Biochemist: A phenylalanine on the target's helical surface has a leucine, two tyrosines and a tryptophan from our nanobody gathered around it. The target is a tetratricopeptide repeat-containing protein from an unclassified Candidatus Kentron.

Target sequence: MTIITVMSLAIITVTLSDQETANKKSLLMRLNELGSSALARGRLEIAEDYHQRALIIGKELDDEREIALSLINLGLVANFREELDKAEEYYQRAFAISERLEYKKGMARSLFGFGLLSLDRKDPASARNYWQR

Starting nanobody: QVQLVESGGGLVQPGGSLRLSCAASGSDIIILYAGWYRQAPGEQRESVASMAGRGGTDYADSVKGRFTISRDNAKNTVALQMNSLKPEDTAVYYCHAYILSPSDWDGYWGQGTQVTVSS

Here is the predicted structure of the unmutated complex.
């Protein structure tokens, strides 16, 4: 096999890997959309399943921003299921990732989630503080 | 396309009541958080009442016991029942909500509705 042939196979392999990554990313986004739609319709177990599957793909891709967003979505589902300690754990995990990455969207959404929890726990002062951040 | 539309404002005498309504348009949406804010001429916009998606509420001290925030998830509406109105309640009232849709979630403001309390 010539040097040119080896370089060509390497280029093809990288291109196919990029396409597989793009396909998984698209599926991740679709799963999160389906999960959000399920939550809006009150189908809490279905919503959790979709977001958990998105989280798995995020971990497979080592895409920490998508992992954080999927955790936030799971936090919202747990919040609506009245599993407030579980929701807090999800938001804390997402915030830790987002803070390390300086990912402003993830930080803002995690803080919003903490605000929702504070209201449901009848601590409105803490909720106002989270929303202002 | 999500939009918030307020209604129910108007002129009322002191001691009277008004009910403000805020309707969110869109399919497959849910209100995660909603609140009412007010702004009098020359003043800063201030929070009046807020409600989380599960029903947790918060009220400004100046309206506690007189105003009640509520919502109807079937109609995607949030309402503010205002009782025992005073002249100092005169302001433009704005609805603010964070709304989940299938593609994302974001915050929205209504255009405002005038409430005037005068003797």
């Amino acid at each position: 096999m010539t040097i040119i042939t080896v370089m060509s196979l390497a280029i093809i392999t990288v291109t196919l890997s990029d396409q597989e990554t793009a396909n998984k990313k698209s599926l991740l986004m679709r799963l999160n959309e389906l999960g959000s739609s399920a939550l809006a319709r009150g189908r809490l177990e279905i919503a959790e399943d979709y977001h958990q599957r998105a989280l798995i793909i995020g971990k497979e891709l080592d895409d920490e921003r998508e992992i954080a967003l999927s955790l936030i979505n799971l936090g919202l589902v747990a919040n609506f299921r009245e599993e407030l300690d579980k929701a807090e754990e999800y938001y804390q995990r997402a915030f830790a990732i987002s803070e390390r990455l300086e990912y402003k969207k993830g930080m803002a959404r995690s803080l919003f989630g903490f605000g929702l929890l504070s209201l449901d726990r009848k601590d409105p002062a803490s909720a106002r503080n989270y929303w202002q951040r | 396309q999500v939009q918030l539309v307020e209604s129910g404002g108007g002129l009322v005498q002191p001691g009277g009541s008004l009910r403000l309504s805020c309707a969110a348009s869109g399919s497959d949406i849910i209100i995660l958080y909603a609140g009412w804010y007010r702004q009098a001429p020359g003043e800063q916009r201030e929070s009046v009442a807020s409600m989380a998606g599960r029903g947790g509420t918060d009220y400004a001290d100046s309206v506690k016991g007189r105003f009640t925030i509520s919502r109807d998830n079937a109609k995607n509406t949030v309402a503010l029942q205002m009782n025992s109105l005073k002249p100092e309640d005169t302001a433009v009232y704005y609805c603010h909500a964070y709304i989940l849709s299938p593609s994302d979630w974001d915050g929205y403001w209504g255009q405002g509705t005038q409430v005037t309390v005068s003797s």

Structural biologist: That is target Phe112, numbering each chain sequentially, with no antibody scheme. Every structure and binding outcome here is a computational prediction, not a measurement. The binder also covers target Leu76, Phe80 and Trp131, and its aspartates pair with target Arg41, Arg109 and Arg128.

Biochemist: Is it correct that a candidate with p.Ile29Ser and p.Leu32Val, both in CDR1, outperforms the starting binder?

Structural biologist: No, it is predicted to underperform. Binder Ile29 only grazes target Ala40, and serine finds no stable partner. Valine at 32 keeps target Phe80 and Phe112 but no longer reaches Leu76, while binder Asp28 loses its hydrogen bond to target Ser37. Either replacement could be responsible, and neither is kept.

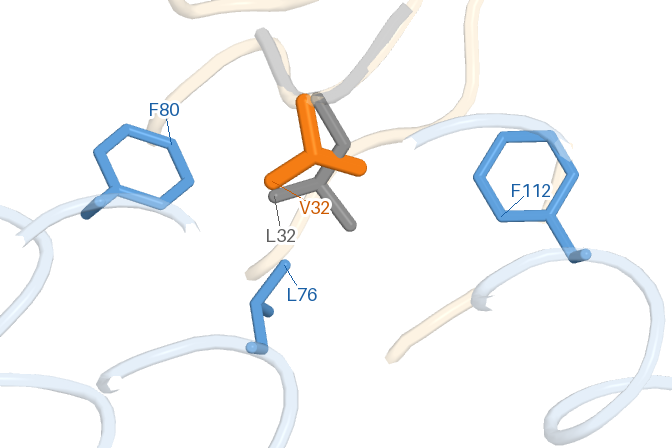
Binder p.Leu32Val, with the old side chain gray, the new one orange, and target Leu76, Phe80 and Phe112 blue. These views use one predicted model apiece and draw its polar contacts as dashes; only those that persist from model to model count as bonds in the text.

Biochemist: Could p.Pro102Asp with p.Asp104Tyr, in CDR3, boost affinity?

Structural biologist: No, the pair is expected to reduce binding and is dropped. Binder Pro102 brushes target Glu33, Ser36 and Ser37, and binder Asp104 forms a salt bridge with target Arg109. Tyrosine cannot supply that charge, but this candidate cannot be placed reliably, so its contacts are unknown.

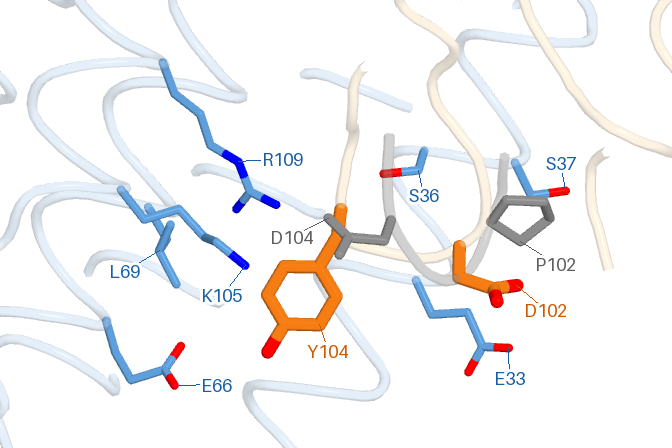
Binder p.Pro102Asp and p.Asp104Tyr, with target residues including Glu33, Ser36, Ser37 and Arg109.

Biochemist: Rank p.Ile30Leu against the starting design: which binds more strongly?

Structural biologist: The candidate appears stronger in the prediction and becomes the best design so far. This CDR1 side chain still rests on target Ala40 and Phe80 and now also meets Leu39. Leucine branches farther from the backbone, which probably suits this hydrophobic patch.

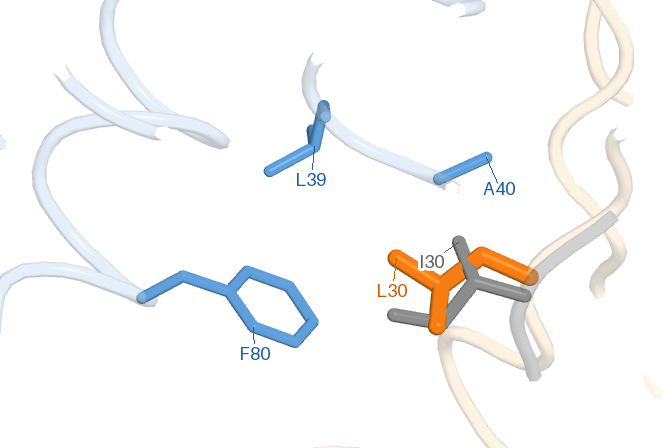
Binder p.Ile30Leu beside target Leu39, Ala40 and Phe80.

Biochemist: Does p.Leu32Tyr do anything to binding?

Structural biologist: Yes, it greatly weakens predicted binding, so leucine stays. Tyrosine retains target Leu76, Phe80 and Phe112 and adds Leu116. However, binder Trp105 loses target Leu76 and Phe112 and picks up Ile72. I infer that the larger ring crowds its neighbor off their shared surface.

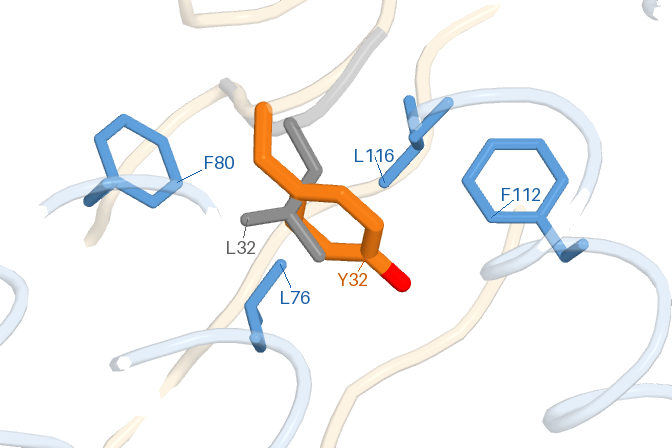
Binder p.Leu32Tyr among target Leu76, Phe80, Phe112 and Leu116.

Biochemist: Before I put p.Arg54Ser with p.Trp105Met on the order sheet, do they hurt binding?

Structural biologist: No, they are predicted to help, and both carry forward. In CDR2, binder Arg54 lies against target Asn79, Phe80 and Asp120 and pairs with Glu82; serine trades that for a hydrogen bond to Asp120. In CDR3, methionine keeps tryptophan's packing against target Arg109 and Phe112, but loses Leu76 and the backbone hydrogen bond to Arg109. Smaller side chains may settle in more easily, though I cannot credit either alone.

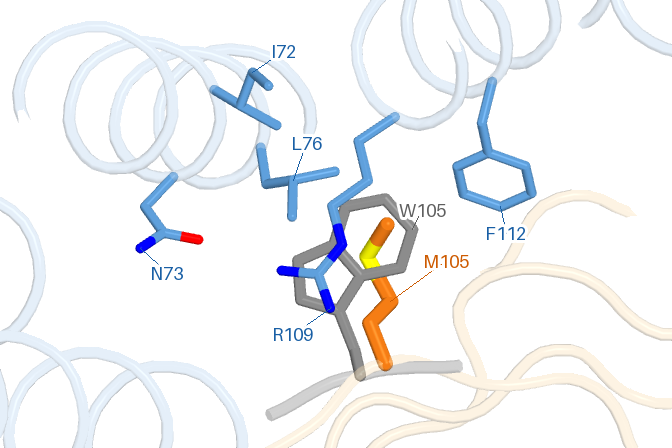
Binder p.Trp105Met with target Ile72, Asn73, Leu76, Arg109 and Phe112.

Biochemist: Is it fair to say that p.Leu32Lys with p.Tyr98Asp outperforms the best design so far?

Structural biologist: No, it is predicted to underperform by a wide margin and is discarded. Binder Leu32 and CDR3's Tyr98 both touch target Phe112, with the leucine also covering Leu76 and Phe80. Burying charges there is probably costly, but no trustworthy arrangement emerges to show the new contacts.

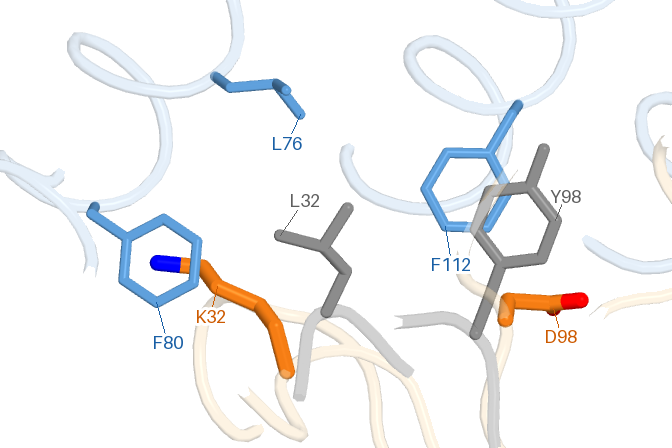
Binder p.Leu32Lys and p.Tyr98Asp laid onto the earlier design's pose, with target Leu76, Phe80 and Phe112.

Biochemist: Could p.Ile29Arg with p.Leu100Ile strengthen binding?

Structural biologist: No, modelled binding falls, so neither stays. Binder position 29 still skims target Ala40, and position 100, in CDR3, still meets target Ser36. Binder Asp28 loses its packing against target Ser37, but otherwise the contacts explain little.

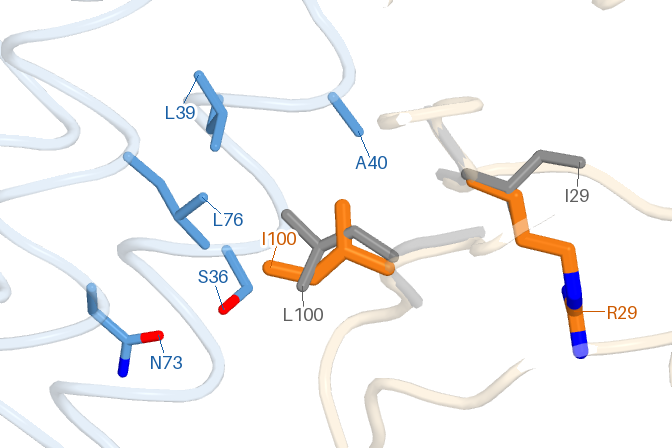
Binder p.Leu100Ile and p.Ile29Arg, with target residues including Ser36, Leu39 and Ala40.

Biochemist: Which binds more strongly, the candidate with p.Asp28Phe and p.Leu30Ala or the best design so far?

Structural biologist: The best design so far, by a large predicted margin. Binder Asp28 touches target Ser37 and forms a salt bridge with Arg41, whereas phenylalanine makes no lasting contact. Alanine at 30 keeps target Ala40 but loses Leu39 and Phe80. CDR1 thus gives up both a charge pair and hydrophobic packing, and either may matter.

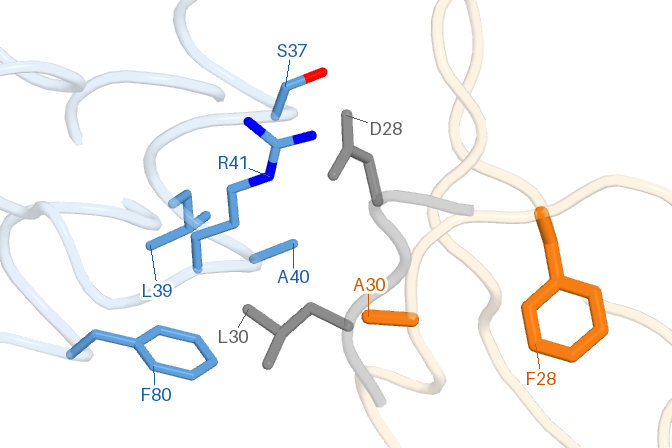
Binder p.Leu30Ala and p.Asp28Phe with target Ser37, Leu39, Ala40, Arg41 and Phe80.

Biochemist: Does p.Asp58Gln, in CDR2, affect binding at all?

Structural biologist: Not really; the prediction is neutral, and aspartate stays. Glutamine keeps the contact with target Pro124 but loses the salt bridge to Arg128. That bridge seems to add little, perhaps because water competes for both charges.

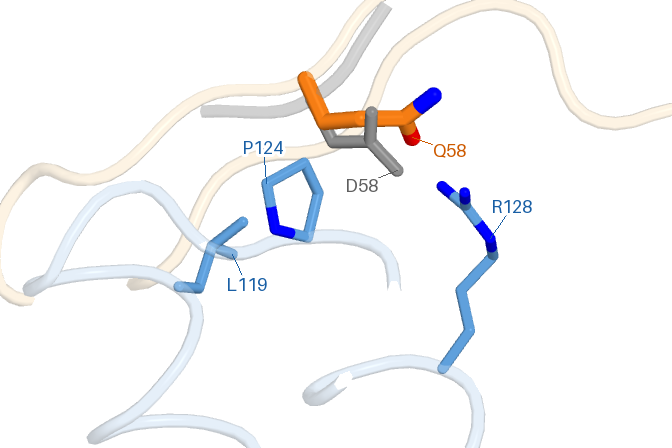
Binder p.Asp58Gln near target Leu119, Pro124 and Arg128.

Biochemist: Before I order p.Leu100Trp, does it hurt binding?

Structural biologist: Yes, predicted binding suffers badly, so leucine remains. Tryptophan keeps target Ser36 and extends to Asn73 and Leu76. Those added contacts do not explain the drop, though the bulky ring may intrude where binder Leu32 already meets target Leu76.

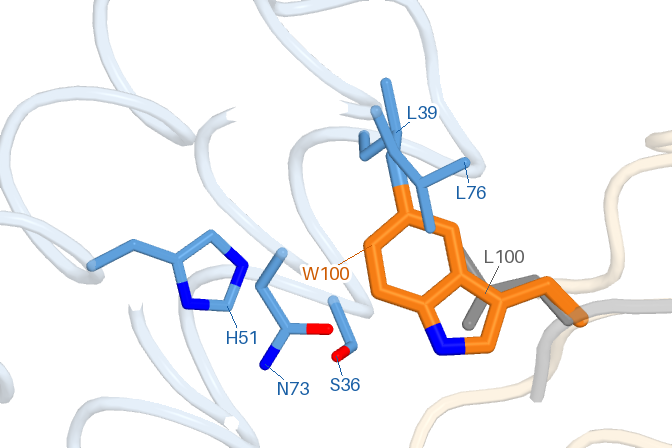
Binder p.Leu100Trp with target Ser36, Leu39, His51, Asn73 and Leu76.

Biochemist: Would it be correct to say p.Ser54Asp outperforms the best design so far?

Structural biologist: No, it underperforms in the prediction and is set aside. Serine's hydrogen bond to target Asp120 gives way to two negative charges close together. Binder Gly56 also loses its backbone hydrogen bond to that aspartate, suggesting that repulsion unsettles the loop.

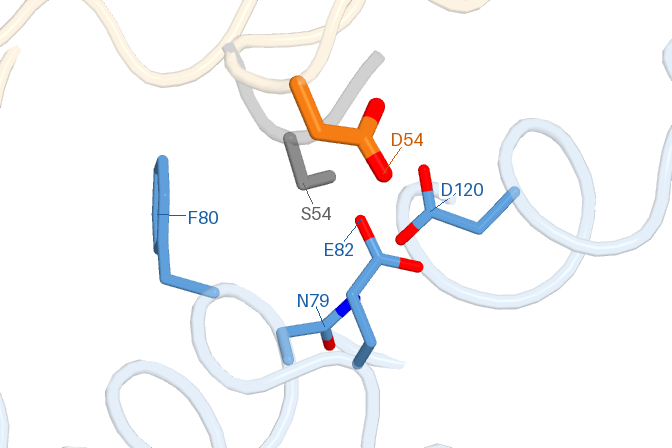
Binder p.Ser54Asp beside target Asn79, Phe80, Glu82 and Asp120.

Biochemist: Could p.Asp58Val with p.Leu100Thr raise affinity?

Structural biologist: No, they are expected to lower it, and neither is retained. Valine touches target Leu119 as well as Pro124 but cannot pair with Arg128, while threonine hardly reaches Ser36. Since glutamine at binder position 58 loses the same bridge harmlessly, I suspect position 100, although this candidate does not isolate it.

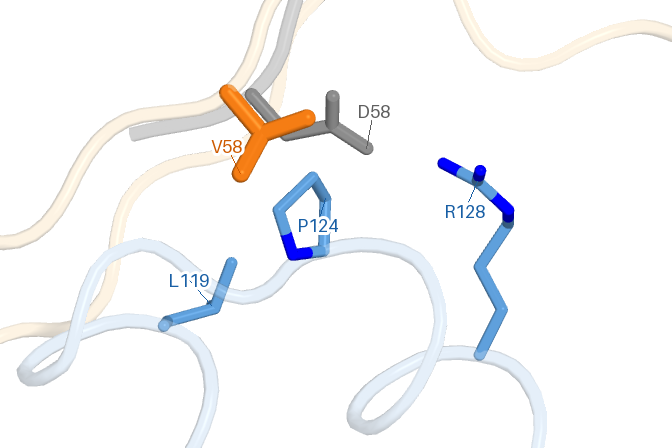
Binder p.Asp58Val near target Leu119, Pro124 and Arg128.

Biochemist: How does p.Tyr33Glu with p.Ser54Tyr rank against the best design so far?

Structural biologist: The existing design is predicted to bind more strongly and stands. Glutamate in CDR1 still touches target Phe112 and Trp131, but offers those rings a charge in place of an aromatic face. Tyrosine at 54 hydrogen-bonds to target Asn79 and Asp120 and leans on Phe80, yet binder Gly56 loses its backbone bond to target Asp120. Either the charge or the bulk could be to blame.

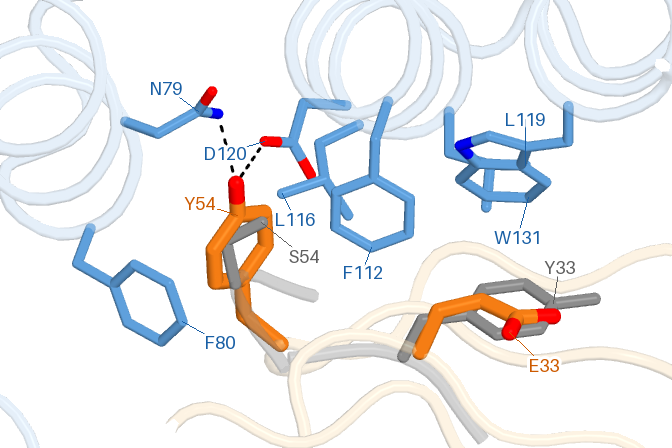
Binder p.Ser54Tyr and p.Tyr33Glu, with target residues including Asn79, Phe80, Phe112, Asp120 and Trp131.

Biochemist: Do p.Ala52Gly and p.Met105Glu together change binding?

Structural biologist: Yes, they weaken computed binding and are dropped. In CDR2, alanine lightly brushes target Leu116, Leu119 and Asp120, and glycine only the leucines. Glutamate at 105 loses target Phe112 and forms a salt bridge with Arg109, while binder Asp104 loses its own. Binder Ser54 gains packing against target Asp120 and a hydrogen bond to the Asn79 backbone, apparently too little to compensate.

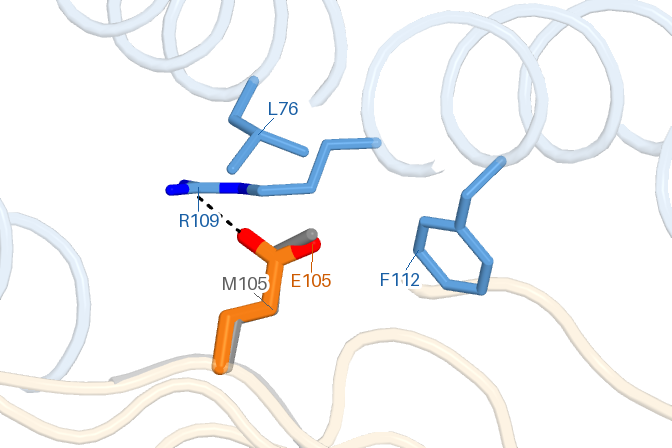
Binder p.Met105Glu with target Leu76, Arg109 and Phe112.

Biochemist: Before p.Tyr33Phe goes on the order sheet, does it do any harm?

Structural biologist: No, it is predicted to be essentially neutral, and tyrosine stays. Phenylalanine keeps target Phe112 and Trp131 and adds Leu119. The ring seems to do the work, with the hydroxyl dispensable.

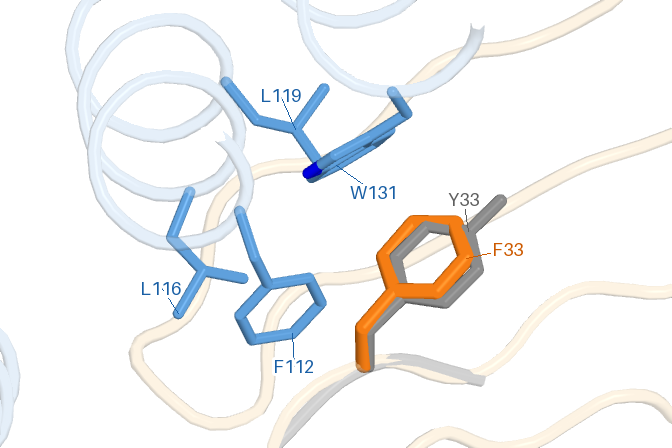
Binder p.Tyr33Phe among target Phe112, Leu116, Leu119 and Trp131.

Biochemist: Is it correct that p.Tyr98Arg with p.Ser103Lys outperforms the best design so far?

Structural biologist: Correct, it is predicted to, and both replacements are kept. Arginine preserves the contact with target Phe112, where a cation could interact favorably with the ring. Lysine, also in CDR3, rests against target Glu33, which serine scarcely reaches. Opposite charges may help, although no salt bridge appears there and the two contributions cannot be separated.

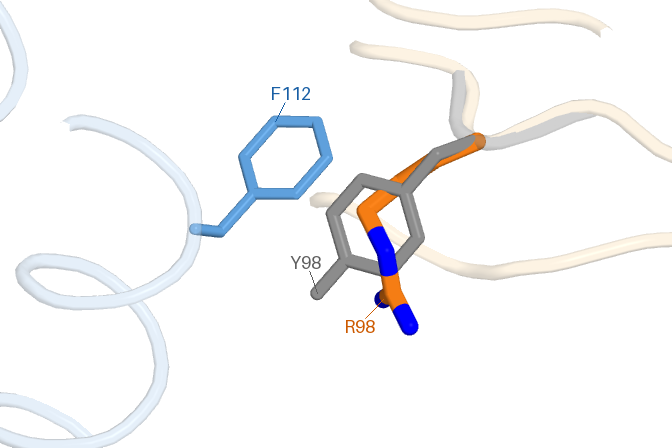
Binder p.Tyr98Arg beside target Phe112.

Biochemist: Could p.Asp58Tyr with p.Arg98Lys boost binding?

Structural biologist: No, binding is expected to stay level, so neither is adopted. Tyrosine keeps target Pro124 and exchanges the salt bridge with Arg128 for packing against it. Lysine, like arginine, brings a long, positive side chain to target Phe112. Both look tolerated, unless opposing effects cancel.

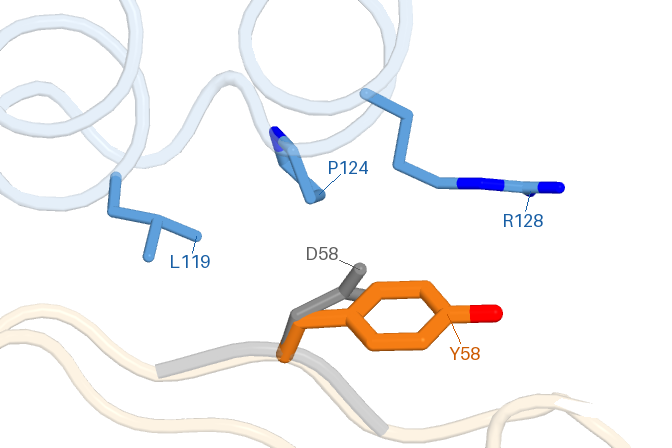
Binder p.Asp58Tyr near target Leu119, Pro124 and Arg128.

Biochemist: Which design comes out best overall?

Structural biologist: The one carrying p.Ile30Leu, p.Arg54Ser, p.Tyr98Arg, p.Ser103Lys and p.Trp105Met. It is predicted to bind far better than the start, with a confidently modelled interface.

Its sequence is: QVQLVESGGGLVQPGGSLRLSCAASGSDILILYAGWYRQAPGEQRESVASMAGSGGTDYADSVKGRFTISRDNAKNTVALQMNSLKPEDTAVYYCHARILSPKDMDGYWGQGTQVTVSS

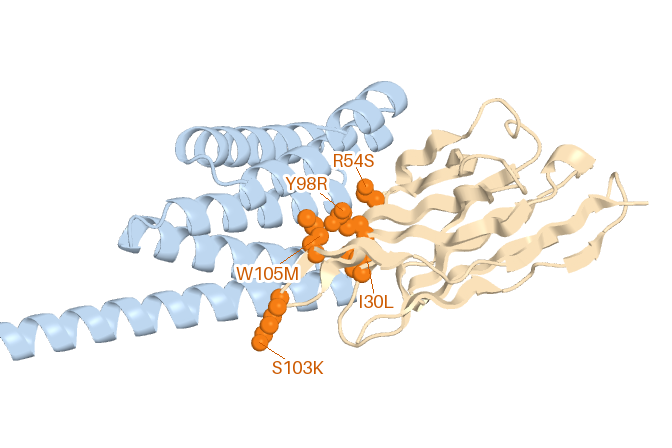
The whole final complex, with the target pale blue, the binder pale orange and side chains that differ from the start as orange spheres.

Biochemist: So what does this target want from a binder?

Structural biologist: The predictions favor well-fitted hydrophobic cover over target Leu39, Leu76, Phe80, Phe112 and Trp131. On the binder, that means leucines at 30 and 32 and an aromatic ring at 33, with leucine at 100 against target Ser36. Methionine at 105 is favored together with a small hydrogen-bonding serine at 54, facing target Asp120. Long, positive side chains at 98 and 103 are likewise favored as a pair.

The favored binder keeps Asp28 and Asp104 opposite target Arg41 and Arg109, while position 58 can do without its charge. The predictions argue against large rings at 32 or 100 and an acid at 54. Paired replacements also cast doubt on shrinking 30 or 32, charging 32, or placing acids at 33, 98 or 105, around target Phe112.